Engineer: The target is the peptidoglycan binding-like domain-containing protein from Bosea vaviloviae: MENIMVKVIKGRDSVHLGVSLGVGPGRANNIDDVTLVQYMLNLWLQHPETALVKSNAGDRGKPLATDGIIGPKTKAQILLFQEDQKYSGFSFICDGRMDRYDSDFASKRIYYSMYLLHISLMALHGVPVHEMRYFPGFPKRILAMARRASQAA

The starting design is a 63-residue minibinder: MLSDEKTKELIEKNGGKKGFLNYLVKKIAELELLPDKDGSDDEIEELFKAYVEAKKEVKKEKQ

Structure prediction before any mutation:
Amino acid sequence: MENIMVKVIKGRDSVHLGVSLGVGPGRANNIDDVTLVQYMLNLWLQHPETALVKSNAGDRGKPLATDGIIGPKTKAQILLFQEDQKYSGFSFICDGRMDRYDSDFASKRIYYSMYLLHISLMALHGVPVHEMRYFPGFPKRILAMARRASQAA
Amino acid sequence: MLSDEKTKELIEKNGGKKGFLNYLVKKIAELELLPDKDGSDDEIEELFKAYVEAKKEVKKEKQ
């Protein structure tokens, strides 16, 4: 099977799991990338400190299935996250896209929704996503790459 | 690392609480990802703490 896996992003003092090709309109939407985004959105929106955003979202705030299928609920939560970040002052277009970033993006000072989601989760949960591989509900599909990211750390 | 006085200074330098939040994310990304950064490894943790507090302050302004 020729599935594209999620990406391990290694910086000087951190390792992230990121998308390899991207999620959203006009992106490849490979099953591993979508699974990762769905899991990360759940980690963000279902966290107690995010309760106001979740409450205001109504049905859009319910947990996503981490099934790797980009449907209306996943698209809606990508936009919800982007709108929350834009309200917080991060200038970008709320286009429903979670694009790939590499470790050198910081020298360009460009904000990626995927990086903003990563940093939000670090702040809420205290650990990067690949360190959650031992927790119940971690998606099996991306487990091998989470182990690789842990070894790269 | 970030005292209340330093926080107020950076908020002013960055044109407000939203600008300060942008500064923090920029600084965290530089320190954790770029190979040639200066500074201690503990600085990232203190910046994350400041990020959490700054985001709360930005949300209060909307209310």

Where do they meet?

Analyst: The binder's second helix lies along the target's Phe90, Tyr115 and Ile119, passing Arg109 and ending near His16. Its third helix runs from the target's Met122 and Ala123 to Tyr87. Every structure and change in binding here is predicted, not measured.

Engineer: Each trial is compared with the working design, the best so far. What does E32G do, late in the second helix?

Analyst: Predicted affinity falls. The binder's Glu32 hydrogen-bonds to the target's Ser14, His16 and Tyr115, and its backbone pairs with Arg12 and Asp13. Glycine keeps no lasting contact. Losing the carboxylate probably explains the drop, and glycine may also loosen the helix.

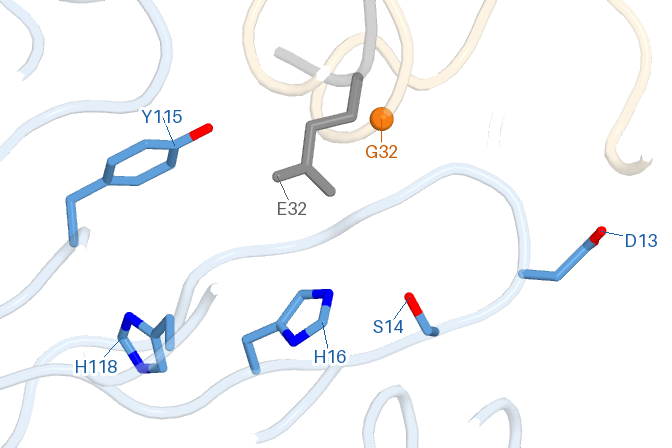
E32G near the target's Ser14, His16 and Tyr115, with the old side chain gray, the new one orange and target residues blue. Dashes in these pictures mark polar contacts in a single prediction; some don't hold up in repeat predictions, and the text doesn't count them.

Engineer: And P35K, in the loop after that helix?

Analyst: The substitution is predicted to be damaging. Pro35 only grazes the target's Arg12, and lysine grazes Lys10 and Arg12. Elsewhere, the binder's Asn22 loses a hydrogen bond to the target's Tyr111. Such faint local contacts offer no clear explanation.

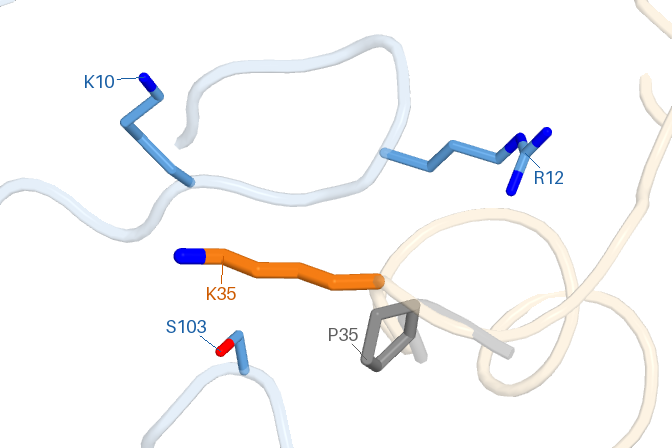
P35K with the target's Lys10, Arg12 and Ser103.

Engineer: What about E30N in the second helix with F48H in the third?

Analyst: Predicted affinity falls sharply, and the binder has no reliable placement. Glu30 hardly reaches the target's Ala106, whereas Phe48 rests against its Ile119 and Met122. A polar histidine may suit that greasy patch poorly, but the substitutions cannot be judged separately.

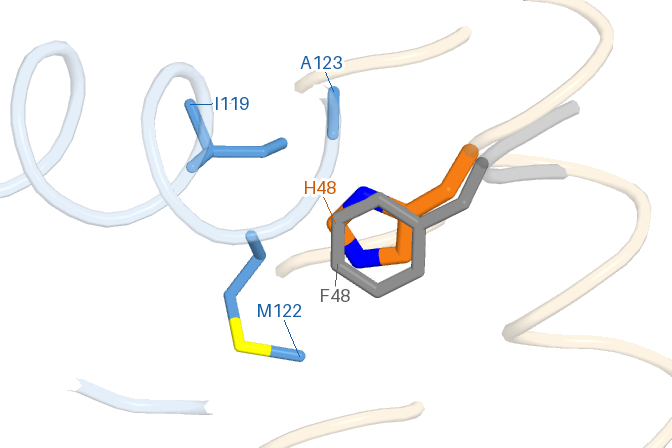
F48H laid onto the earlier design's pose, with the target's Ile119, Met122 and Ala123.

Engineer: Suppose K26N, I28V, K37Q and F48W come together.

Analyst: They are predicted to be very damaging, leaving the binding mode uncertain. In the working design, Lys26 lies against the target's similarly charged Arg109, Ile28 and Phe48 both meet Ile119, and Lys37 skims Arg12. Shrinking one hydrophobic side chain while enlarging another could spoil the fit around Ile119, though any of these substitutions might contribute.

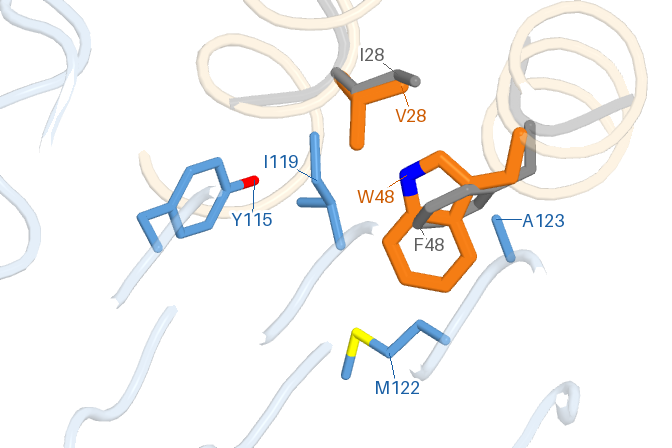
F48W and I28V with the target's Tyr115, Ile119, Met122 and Ala123.

Engineer: How does E32K fare?

Analyst: Predicted affinity falls steeply, with no dependable docked structure. Lysine reverses the charge and cannot accept hydrogen bonds as glutamate does around the target's Ser14, His16 and Tyr115. Together with the glycine result, this suggests that the carboxylate matters.

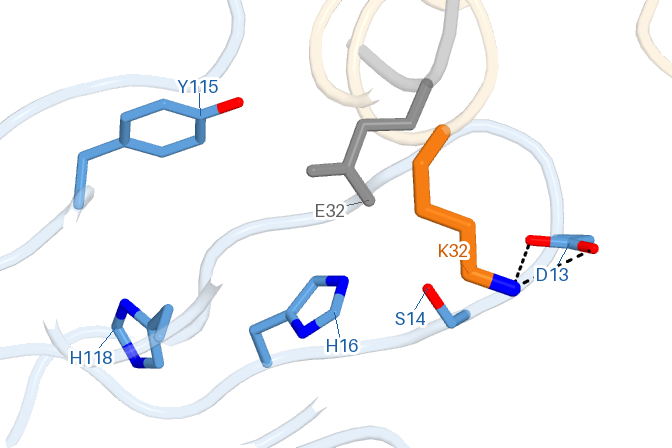
E32K with the target's Asp13, Ser14, His16 and Tyr115.

Engineer: What happens next door, with L33D?

Analyst: It is predicted to be advantageous and enters the working design. Leu33 sits against the target's His16, Ser103, Phe105 and Tyr115, with a backbone hydrogen bond to Arg12. Aspartate instead forms a salt bridge with Arg109 and a hydrogen bond to the backbone of Ala106. The binder's Val25 and Lys26 also gain the target's Ile110, while its Asn22 loses Tyr111. Pairing with the arginine apparently outweighs the lost hydrophobic contact.

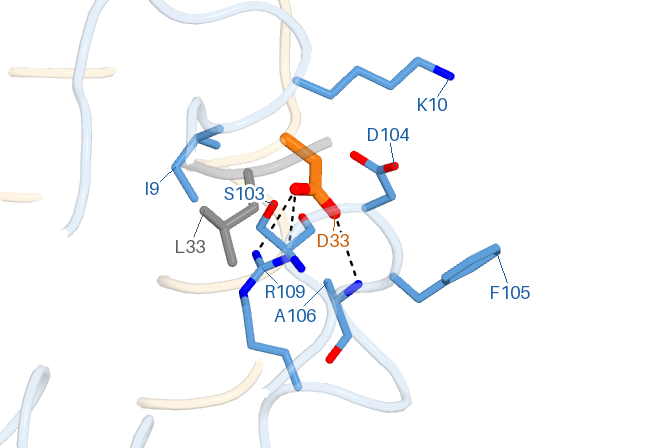
L33D with the target's Phe105, Ala106 and Arg109.

Engineer: From there, what do F48L and V58I do in the third helix?

Analyst: Predicted affinity rises, and both are carried forward. Leu48 keeps phenylalanine's contacts with the target's Met122 and Ala123 but gives up Ile119. Ile58 meets the target's Tyr87, as valine does. The binder's Glu32 regains a hydrogen bond to His16, while its Lys62 loses one to Tyr87. Both positions stay hydrophobic and may simply fit better, but neither can take the credit alone.

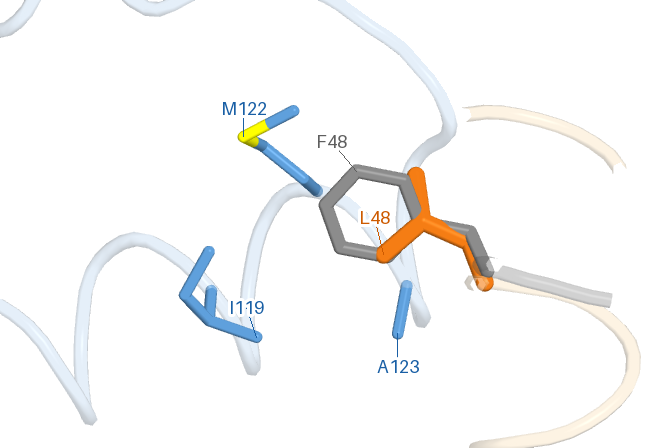
F48L with the target's Ile119, Met122 and Ala123.

Engineer: How about tyrosines in the second helix, A29Y and E32Y?

Analyst: The pair is predicted to be strongly damaging. Ala29 nestles against the target's Ala106 and Tyr115. Tyr29 keeps those neighbors and adds hydrogen bonds to the backbone of Asp102 and Ser103. Tyr32 leans on the target's His16 and Met122, replacing glutamate's hydrogen bonds to His16 and Tyr115. The binder's Asp33 also loses its salt bridge to Arg109. The rings seem to make new contacts at the expense of more useful ones.

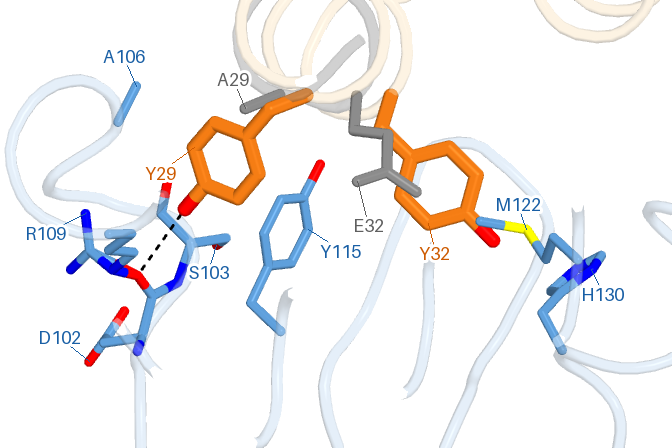
E32Y and A29Y with the target's Asp102, Ser103, Ala106, Arg109, Tyr115 and Met122.

Engineer: What does P35K do in this working design?

Analyst: Predicted affinity falls a long way, and no trustworthy arrangement emerges. Pro35 merely brushes the target's Gly11, so lost contact hardly accounts for it. The cause remains unclear.

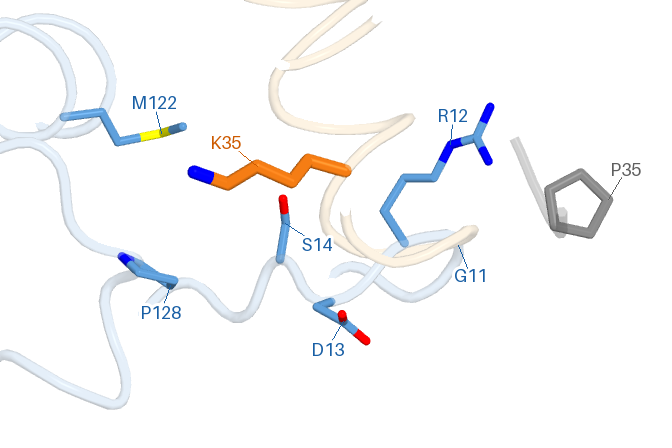
P35K laid onto the earlier design's pose, with the target's Gly11, Arg12 and Asp13.

Engineer: Take V25I, A29Y, P35S and K55H as a group.

Analyst: The combination is predicted to be very damaging, with the binder's position unresolved. Val25 normally fits among the target's Phe90, Ile110 and Ile119, and Ala29 against Ala106 and Tyr115, so larger side chains could crowd the interface. Lys55 has a salt bridge to the target's Asp84 and hydrogen bonds to Gln85 and Ser88, which a shorter, mostly neutral histidine may not preserve. Pro35 is peripheral. No single cause is isolated.

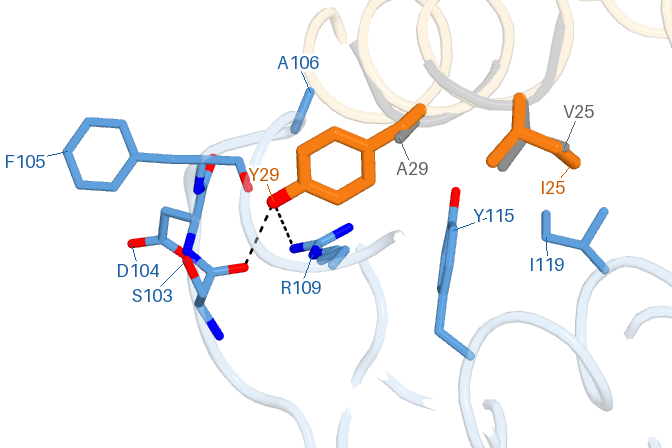
A29Y and V25I with the target's Ala106, Arg109, Tyr115 and Ile119.

Engineer: And Q63N, at the binder's C-terminus?

Analyst: It is predicted to be tolerated, with essentially no change, and is not kept. Either amide only skims the target's Leu52, so shortening the side chain presumably matters little.

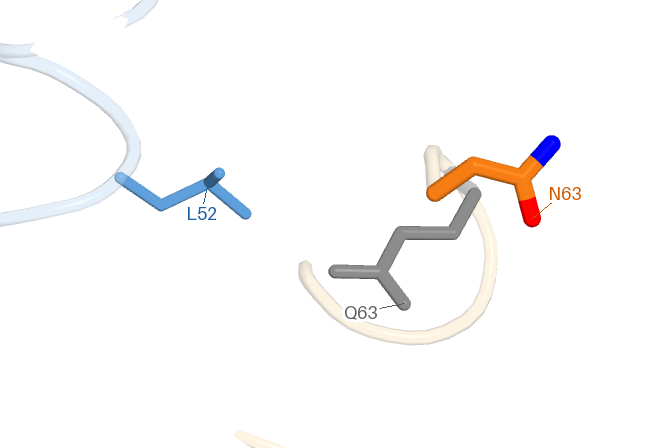
Q63N with the target's Leu52.

Engineer: What does L48K bring?

Analyst: A large fall in predicted affinity. Lysine still lies against the target's Met122 and Ala123, as leucine does, but brings a charge to a nonpolar surface. The likely cost is shielding that charge from water without giving it a partner.

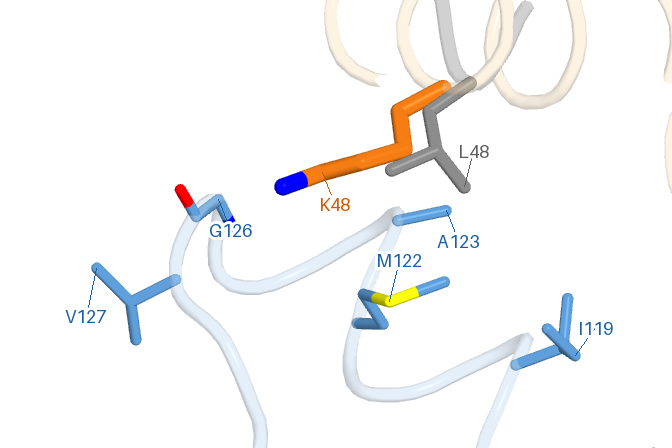
L48K with the target's Ile119, Met122 and Ala123.

Engineer: Consider P35K, K37R and D38E in the loop, plus K59Y in the third helix.

Analyst: Predicted affinity falls heavily, and the complex cannot be modelled with confidence. Pro35 grazes the target's Gly11, Lys37 and Asp38 make no persistent contact, and Lys59 only brushes its Glu49, Val53 and Asp84. These contacts do not explain the loss. P35K does similar harm alone in this design, so the others need not be responsible.

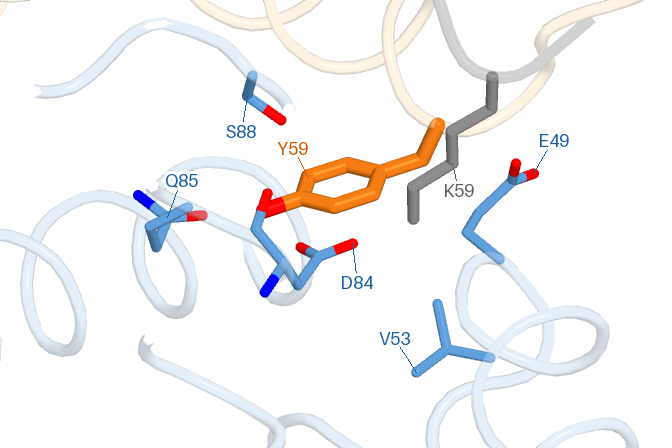
K59Y laid onto the earlier design's pose, with the target's Glu49, Val53 and Asp84.

Engineer: What about Y51W with K62E, both in the third helix?

Analyst: Together they are predicted to be damaging. Tyr51 rests on the target's Ile119 and Ala123 and hydrogen-bonds to Ser120. Tryptophan touches Ile119 and Ser120 but loses that bond and the Ala123 contact. Glu62 keeps lysine's contact with the target's Tyr87 and adds a hydrogen bond. The binder's Leu21 and Val52 also lose Phe90 and Ala123, respectively. The bulkier ring is a plausible cause, though it is not tested alone.

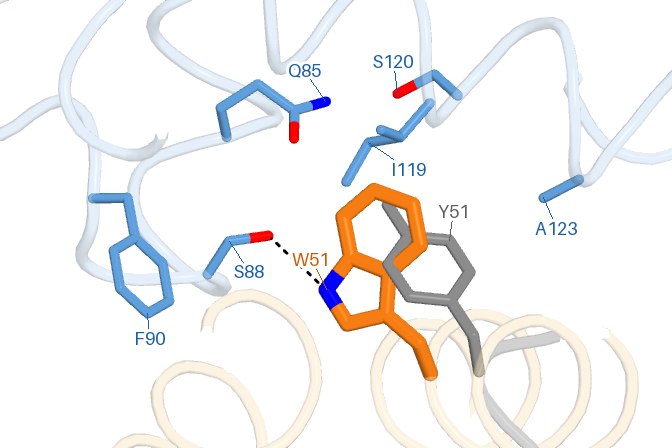
Y51W with the target's Phe90, Ile119, Ser120 and Ala123.

Engineer: How does P35G compare?

Analyst: Predicted affinity holds about level, so proline stays. Glycine drops the faint contact with the target's Gly11 at no evident cost, suggesting that neither this contact nor proline's rigidity is essential.

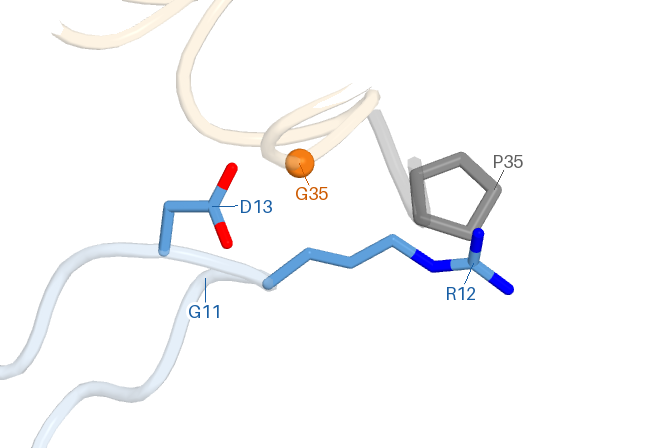
P35G with the target's Gly11, Arg12 and Asp13.

Engineer: And D41M with L48E, in the third helix?

Analyst: Predicted affinity falls. Methionine removes the like-charge pairing of the binder's Asp41 with the target's Asp13, but scarcely touches it. Glu48 takes leucine's place against the target's Met122 and Ala123, while the binder's Glu32 loses its bond to His16 and its Tyr51 loses Ile119. As with lysine, a charge at position 48 looks unfavorable, although D41M could also contribute.

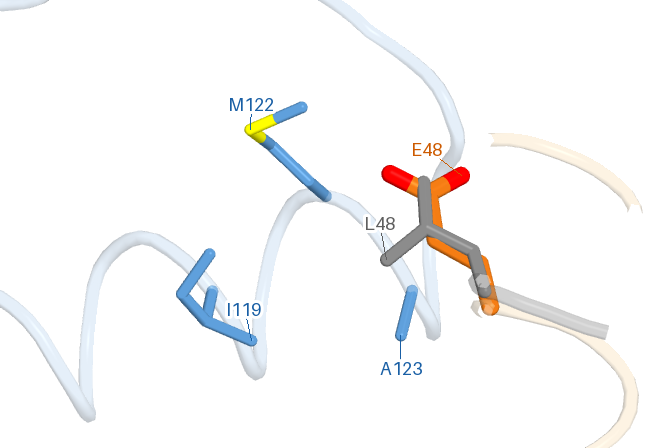
L48E with the target's Ile119, Met122 and Ala123.

Engineer: What do D33E and L34E do where the second helix ends?

Analyst: They are predicted to be tolerated, with no clear gain, and are left out. Glu33 keeps aspartate's salt bridge to the target's Arg109 and adds one to Lys7, while the binder's Ala29 loses its backbone hydrogen bond to Arg109. Position 34 stays marginal, trading light contact with the target's Gly11 and Arg12 for Lys10. Either acid seems able to serve at position 33.

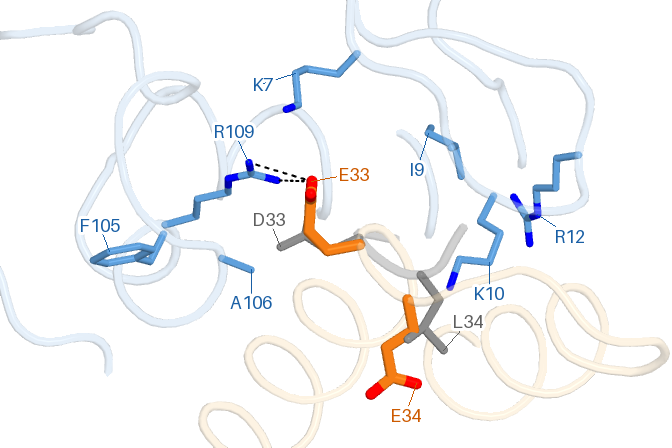
D33E and L34E with the target's Lys7, Lys10, Arg12 and Arg109.

Engineer: What about S3T near the N-terminus, together with P35K, E45K and K59Y?

Analyst: Predicted affinity rises, and all four join the working design. Positions 3 and 45 make no stable target contact before or after, and Lys35 grazes the target's Arg12 where proline grazes Gly11. Tyr59 replaces lysine's glancing contacts by settling against the target's Leu52 and Val53 and hydrogen-bonding to Asp84. A ring with a hydroxyl suits that mixed surface, making it the likeliest contributor. Still, it is not isolated, and both K59Y and P35K appear in an earlier losing combination, so context evidently matters.

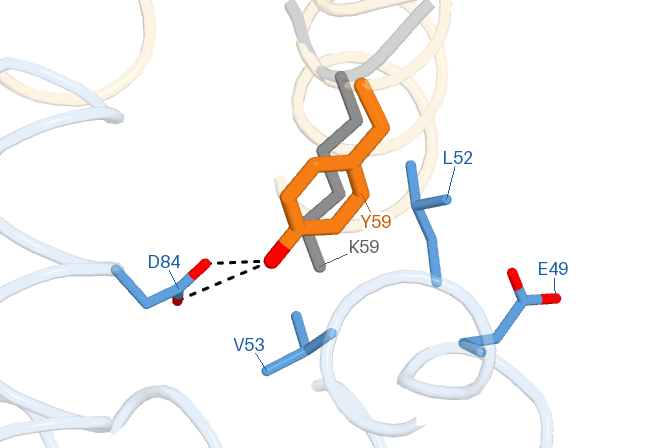
K59Y with the target's Glu49, Leu52, Val53 and Asp84.

Engineer: Which design is best overall?

Analyst: The one carrying S3T, L33D, P35K, E45K, F48L, V58I and K59Y. Its predicted affinity is far above the starting design's, and its interface is modelled with confidence. Its sequence is: MLTDEKTKELIEKNGGKKGFLNYLVKKIAELEDLKDKDGSDDEIKELLKAYVEAKKEIYKEKQ

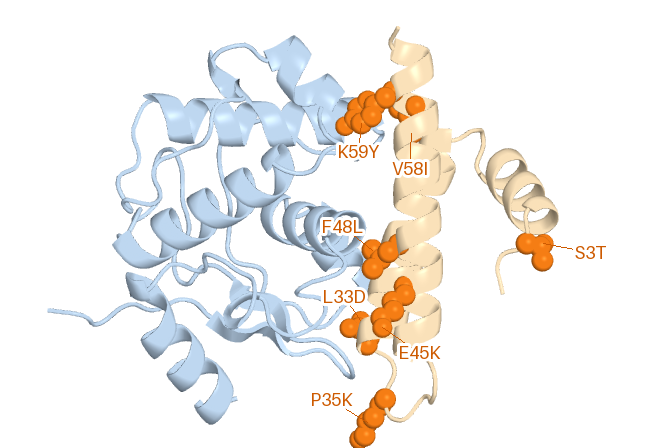
The whole final complex, with the target pale blue, the binder pale orange and side chains that differ from the start as orange spheres.

Engineer: So what does this target want from a binder?

Analyst: The predictions favor hydrophobic packing bordered by matched polar groups. On the second helix, that means Glu32 bonding to the target's His16 and Tyr115, and an acid at position 33 facing Arg109, which Glu32 also reaches in the final model. Compact Val25 and Ala29 fit the surface formed by the target's Phe90, Ala106, Ile110, Tyr115 and Ile119.

On the third helix, they favor a nonpolar residue such as Leu48 against the target's Met122 and Ala123. The best design also places Tyr51 by the target's Ile119 and Ser120, Ile58 on Tyr87, and Lys55 and Tyr59 by Asp84, though their individual contributions are unresolved.

They argue against removing or reversing the charge at binder position 32, putting a charge at 48 and, from combined substitutions only, adding bulk at 25, 29 or 51. Lysine at 35 calls for caution, since it is predicted to be damaging alone despite its place in the best design.